# Substitutions in a minibinder against a CULT domain-containing protein

Target sequence: MYAFRNGGRQGDETTPSVRQKIEKKAGEDEALFCKSCSNRITHRDQTISVSGSHTHTFFNPDGIVFELGCFRNAPGCLPAGEVTSEFTWFSGHVWCFALCRVCGVHLGWHYEMGESVFLGLILARLRE

Starting binder sequence: MSKKEKLEELFEELSMTPGGPEIIEAIVRKYIDDEEEAEKIAKILIELSEKNKEIVEKEGLSPEESMKLSQKLMMEARKKILKEN

This is the structural model for those sequences.
Amino acid sequence: MYAFRNGGRQGDETTPSVRQKIEKKAGEDEALFCKSCSNRITHRDQTISVSGSHTHTFFNPDGIVFELGCFRNAPGCLPAGEVTSEFTWFSGHVWCFALCRVCGVHLGWHYEMGESVFLGLILARLRE
Amino acid sequence: MSKKEKLEELFEELSMTPGGPEIIEAIVRKYIDDEEEAEKIAKILIELSEKNKEIVEKEGLSPEESMKLSQKLMMEARKKILKEN
């Protein structure tokens, strides 16, 4: 003989938390592309802060201005050249070049300090 | 390699190297063997880098526009150096 729970519901209606909805909207895909060849380089969700800022503006030795954005990963880049600490803009980090994987244009630098890695990408050479 | 070719390689290295004008002499000496000539070229490049920085900063441009202006100023300086050597 079965016992019924007639008219009773054991489940409840749950609304996704506000945190979950915010996380979904913040995770919407906004890729960044190589301005020269349109290769997909990275994504805005890879944005990080280094030394207290996501962006850093430098003059290189030649007097050229670079505004770098810092990213955790950039799969569209290819590391190039030897790794060195020489002349680094980010104290304690070694670096090598970061080139577009498809067209080879210089997009910025790979940086590493211990297990910490990031890319400083020249924002003027990227597009939405 | 010819002096022109050495200067072209020097300029290529400078354009991709991080750091500031303080490193210019070290890079110049990789390409220019004569000590007096290396010091002369390094001084010229340091002065141009500092002048370009002042010009760009006074213009109050966006970062992208600042990069374009600084590249233009550097290319003009390179042309003059190559013509004189």

The target is a CULT domain-containing protein from Thermodesulfobacteriota, possibly a single domain of it, and the binder has 85 residues. All structures and outcomes described here are computed, and none is measured.

The site includes the target segment from F59 to F66, with the acidic D62 in its central loop, and an aromatic surface formed by target F87, W89, W95, F97, H106, W109 and Y111. Target K35, A124 and R125 complete it. The end of binder helix 1 and the following loop meet the aromatic surface, while all four binder helices touch the F59 to F66 segment. Each candidate is made from, and compared with, the incumbent, meaning the best design so far.

## K53Y and P63T

K53Y with P63T, within the binding region of the binder, is predicted to disfavor binding. In helix 3, the tyrosine rests against target F59 as the lysine does. In helix 4, the threonine gives up the proline's contact with target E67 and only grazes target V65. Binder M67 and S70 also lose their packing with target F66 and I64, respectively. The pair does not reveal which substitution is responsible, and the starting design remains the incumbent.

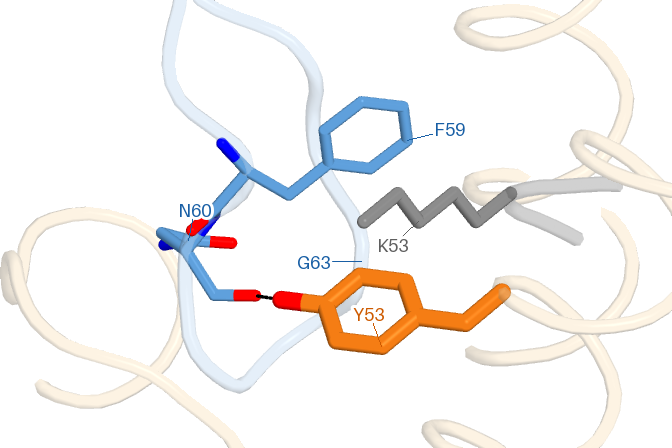
K53Y beside target F59, N60 and G63, with the old side chain gray, the new one orange and target residues blue. These views use one predicted model apiece and draw its polar contacts as dashes; the text counts only contacts that most of the models share.

## P18R

Much weaker binding is computed for P18R. The binder's loop proline nestles against target W89, W95 and W109, whereas the arginine variant cannot be placed reliably. Proline rings stack well on tryptophan, and a long, charged side chain probably fits this cluster poorly.

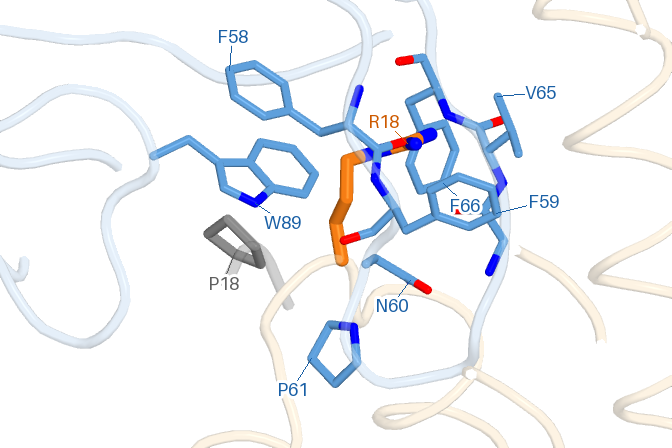
P18R, with the variant laid onto the earlier design's pose, near target F59, N60, P61, F66 and W89.

## P18V

The model gives greatly impaired binding for P18V, again with no dependable bound arrangement. Valine is small and nonpolar, so hydrophobicity alone seems insufficient for the target tryptophans. The shape of the proline ring, or its restraint on the loop backbone, may be what matters.

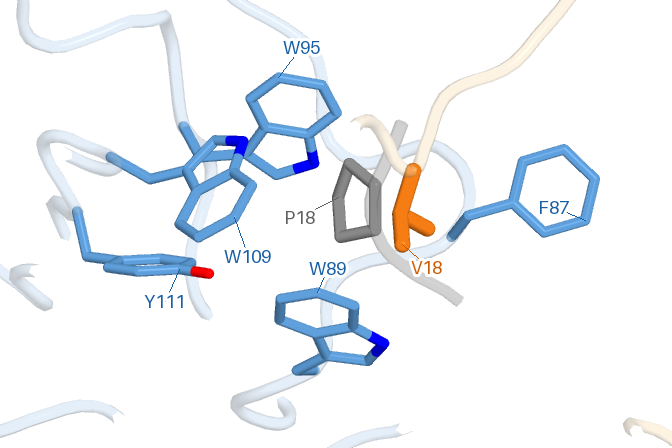
P18V with target F87, W89, W95, W109 and Y111.

## P63Y and S66F

When P63Y and S66F are introduced into the incumbent, predicted binding declines sharply. Binder Y63 keeps the contact with target E67 and adds target A124, while binder F66 lies against target V65 as the serine does. Binder M67 loses contact with target F66. Two aromatic rings may crowd this face of helix 4, but the contacts do not explain the size of the decline.

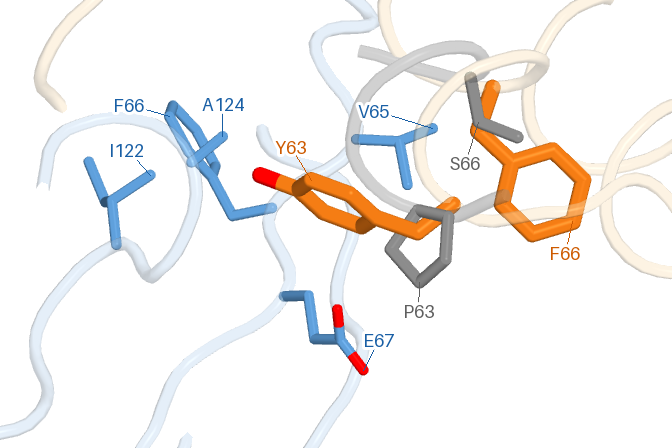
P63Y and S66F with target V65, F66, E67 and A124.

## N52Y

Here N52Y greatly lowers predicted binding. The asparagine in binder helix 3 only brushes target D62 and G63, and the tyrosine variant has no well-defined position on the target. There may be too little room beside this target loop for a large ring.

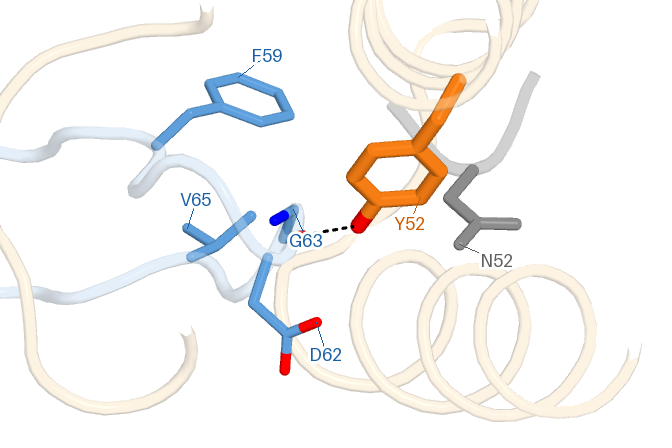
N52Y near target F59, D62, G63 and V65.

## N52E

N52E, at the same binder position, is expected to disfavor binding. The glutamate makes fuller contact with target G63 than the asparagine does, but helix 4 loses packing with target I64 and F66. Added length may again be awkward, and a negative charge near target D62 could contribute.

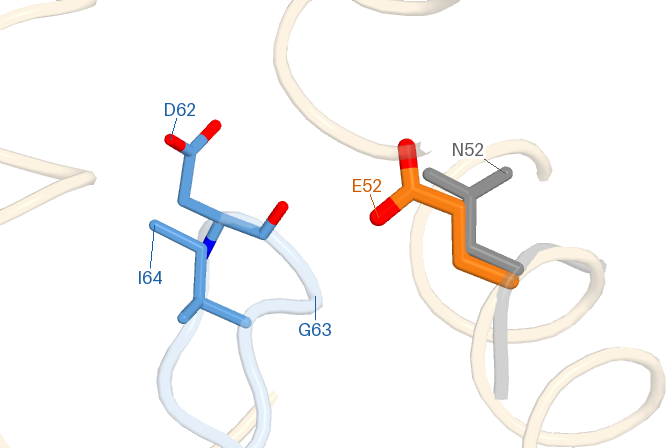
N52E beside target D62, G63 and I64.

## M16E and P21T

Much weaker binding is computed for M16E with P21T. Binder M16 lies against target F97 and H106 and forms a backbone hydrogen bond to target W109, and the glutamate retains only the F97 contact. In helix 2, the threonine loses the proline's faint contact with target P61. A carboxylate on an aromatic surface is a plausible cost, although the two substitutions are not separated.

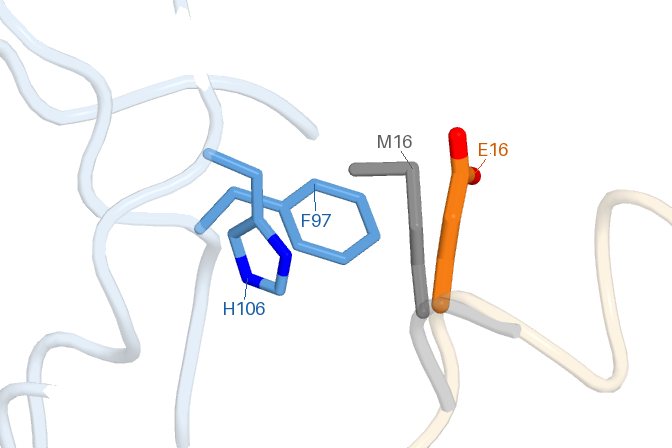
M16E with target F97 and H106.

## G19Y and M67Y

The model gives severely impaired binding for G19Y with M67Y, and the complex becomes uncertain. In the incumbent, the backbone of binder G19 hydrogen-bonds to target W89 and to the backbone of target F87, while binder M67 touches target V65, F66 and A124. Tyrosine could distort the glycine-containing loop, crowd helix 4, or both.

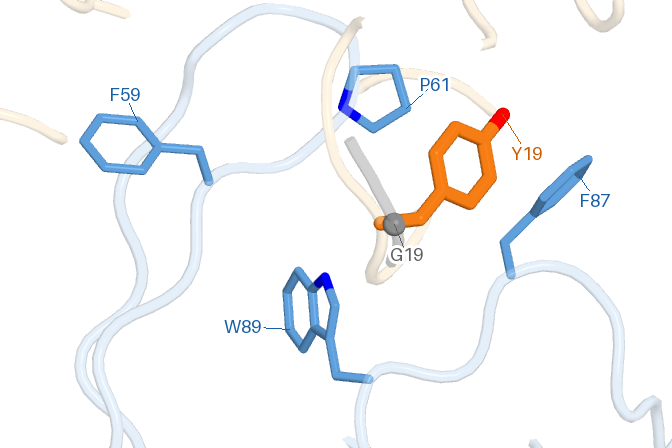
G19Y near target F59, P61, F87 and W89.

## M16N

When M16N is introduced into the incumbent, predicted binding declines steeply. The methionine's contacts with target F97, H106 and W109 give way to a complex that cannot be modelled with confidence. A short, polar amide is probably a poor replacement for a flexible, nonpolar chain against these rings.

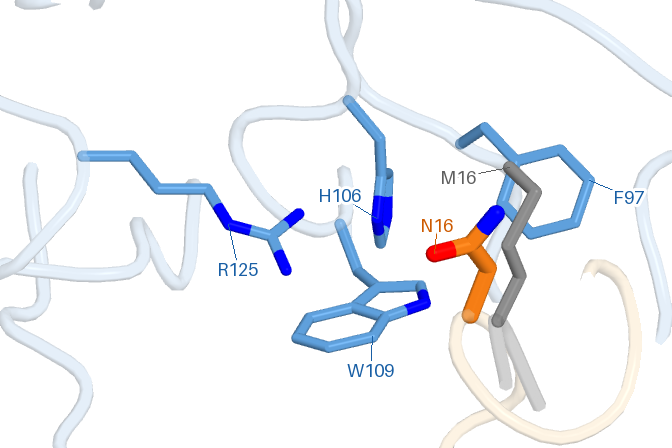
M16N with target F97, H106, W109 and R125.

## K53F

Here K53F substantially lowers modelled binding. The phenylalanine contacts target F59 just as the lysine does, but binder G19 loses its hydrogen bonds to target F87 and W89, and binder P63 parts from target E67. These losses suggest that accommodating the ring shifts the binder on the site.

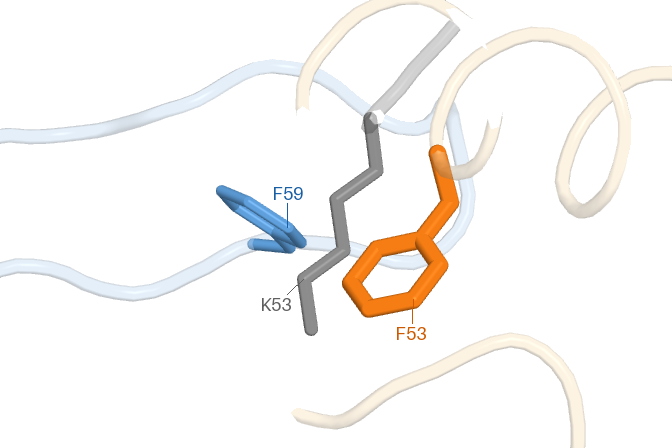
K53F beside target F59.

## S49Q

S49Q, within binder helix 3, is predicted to disfavor binding. The serine hydrogen-bonds to the backbone of target P61. The glutamine bonds instead to the backbone of target N60 and lies along P61, D62 and G63, while helix 4 loses contacts with target F66 and E67. A short side chain may allow a better overall fit.

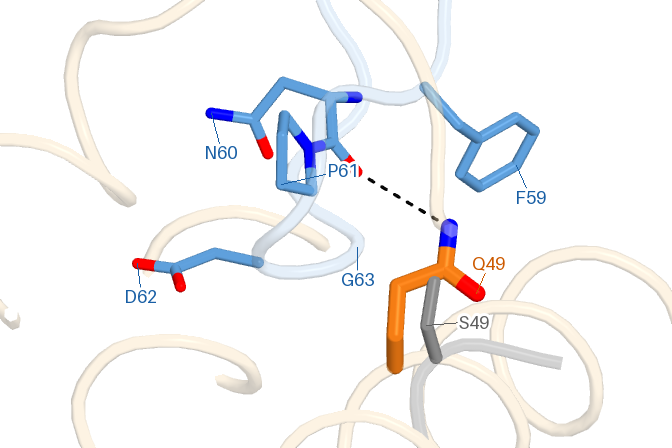
S49Q alongside target residues F59 to G63.

## M16F and T17V

Weaker binding is computed for M16F with T17V. The phenylalanine preserves the methionine's contacts with target F97, H106 and W109. The valine settles against target P61 and W95, whereas the threonine only skims target N60, P61 and F87. Helix 4 loses contacts with target F66 and E67, but gains occur elsewhere, so the contacts offer no clear explanation.

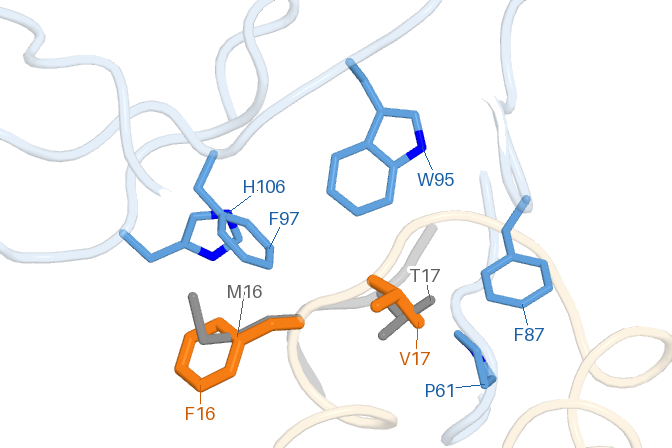
M16F and T17V with target P61, F87, W95, F97 and H106.

## S15Y and D33E

The model gives improved binding for S15Y with D33E, and this candidate becomes the incumbent. Binder Y15 keeps the serine's backbone hydrogen bond to target N60, adds packing against target I64 and R125, and hydrogen-bonds to R125. Binder L14 and G19 lose hydrogen bonds to target N60 and W89, respectively. Binder loop position 33 makes no persistent target contact with either side chain. The new direct contacts thus belong to the tyrosine, which offers both a ring and a hydroxyl, but neither substitution is tested alone.

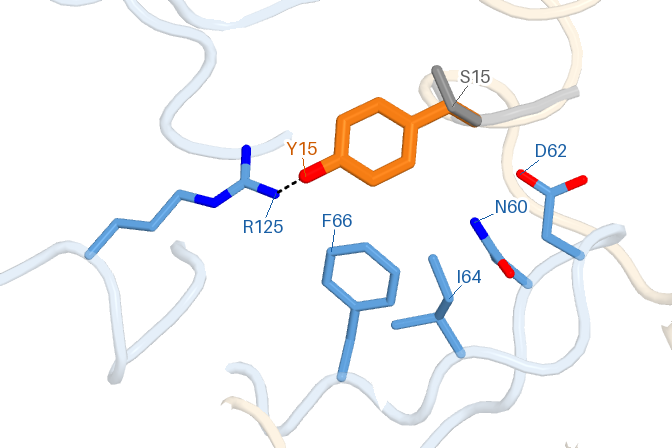
S15Y with target N60, D62, I64, F66 and R125.

## G20L

When G20L is introduced into the new incumbent, predicted binding declines sharply. The binder's loop glycine lightly touches target F59, N60 and P61, and the leucine variant finds no reliable placement. The loop probably needs either the small size of glycine or its backbone freedom.

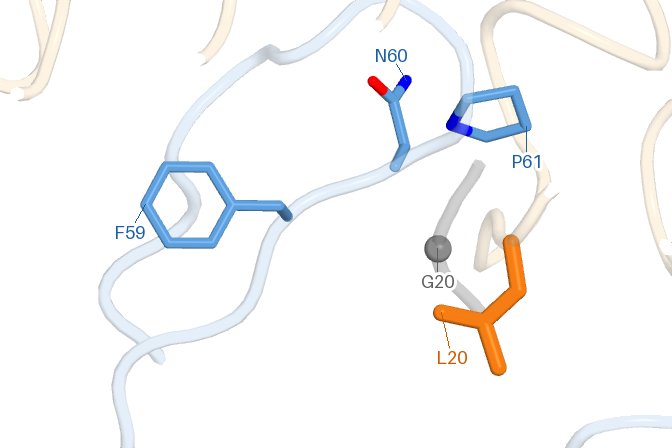
G20L near target F59, N60 and P61.

## M74K

Here M74K raises predicted binding and is carried forward. In the incumbent, this helix 4 methionine scarcely reaches target D62, whereas the lysine lies against it and forms a salt bridge. Binder Y15 also gains contact with target F66, although binder I27 loses target F87. A flexible, positively charged chain appears to suit the acidic loop better than a nonpolar one.

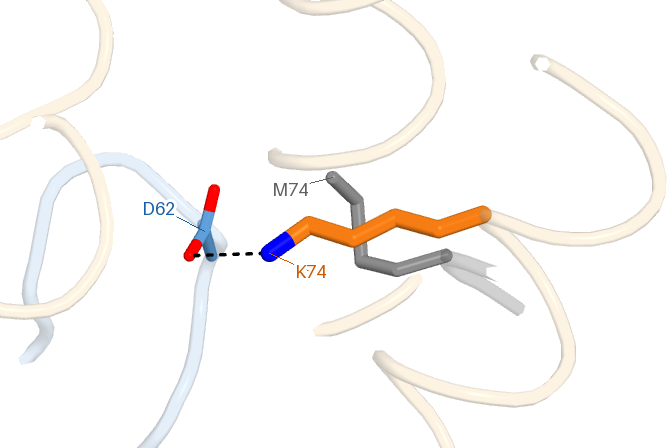
M74K beside target D62.

## K53Y

K53Y alone, within the binding region, is predicted to disfavor binding and is not retained. The contact with target F59 persists, while binder T17 loses its packing with target F87. Together with K53F, this suggests that an aromatic ring serves less well here than lysine's flexible chain, although the local contact does not show why.

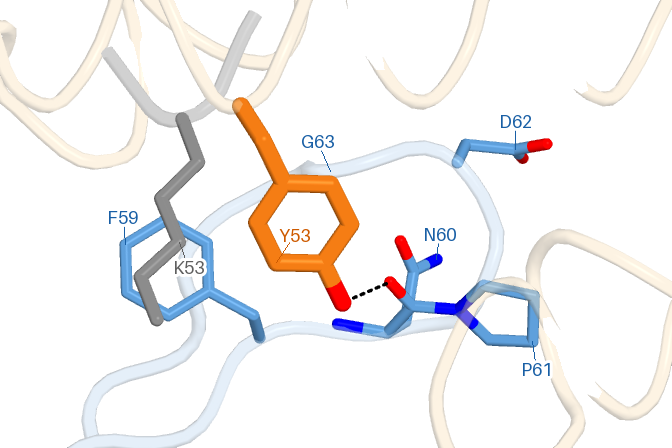
K53Y alongside target residues F59 to G63.

## M67E

Tighter binding is computed for M67E, which joins the incumbent. The methionine at this stage rests against target I64, and the glutamate keeps that contact while adding a salt bridge to target R125. Binder I27 regains target F87, and binder Y15 loses target F66. Glutamate's methylene groups plausibly preserve the packing while its carboxylate complements the arginine.

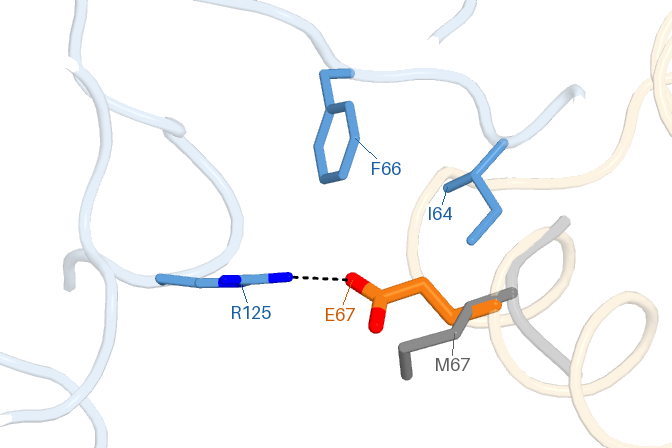
M67E with target I64, F66 and R125.

## E67Q

The model gives impaired binding for E67Q in the binder, so the glutamate stays. The glutamine still touches target I64 but lacks the salt bridge to target R125, and the contact changes at binder Y15 and I27 reverse. Because the two side chains are nearly the same size, the comparison points to charge as the useful feature.

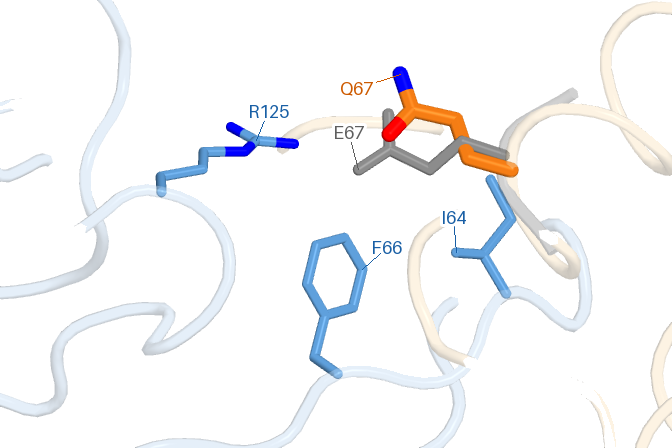
Binder E67Q with target I64, F66 and R125.

## The final design and what the target favors

The best design carries S15Y, D33E, M67E and M74K. It is predicted to bind far better than the starting design, and its interface is modelled with confidence.

Final binder sequence: MSKKEKLEELFEELYMTPGGPEIIEAIVRKYIEDEEEAEKIAKILIELSEKNKEIVEKEGLSPEESEKLSQKLKMEARKKILKEN

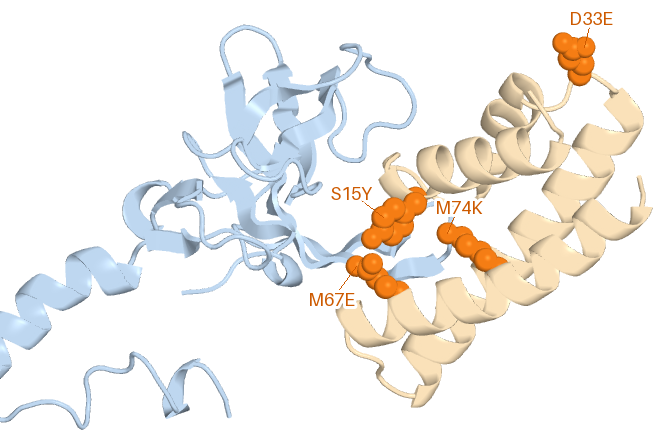
The final complex, with the target pale blue, the binder pale orange and the side chains that differ from the start as orange spheres.

On the target's aromatic surface, the predictions favor methionine at binder position 16 against target F97 and H106, and proline at position 18 against the target tryptophans. They also favor keeping the binder's loop glycines, G19 for its backbone bond to target F87 and G20 probably for fit, although G19 is changed only as part of a pair. Binder I23, I24 and I27 supply nonpolar packing around target P61 and F87.

Elsewhere, the predictions favor complementary charges, with binder K74 facing target D62 and binder E67 facing target R125, alongside the original salt bridge from binder E64 to target K35. Tyrosine at binder position 15, introduced together with D33E, reaches both target I64 and R125. Helix 3 fares best with the short, polar S49 and N52 against the target loop backbone and K53 against target F59.

The predictions argue against replacing binder P18, placing polar residues at position 16, enlarging positions 20, 49 or 52, and putting aromatic rings at position 53 or at 63 and 66 together. Extra local contact does not by itself improve predicted binding, and larger side chains often come with lost contacts elsewhere in the interface.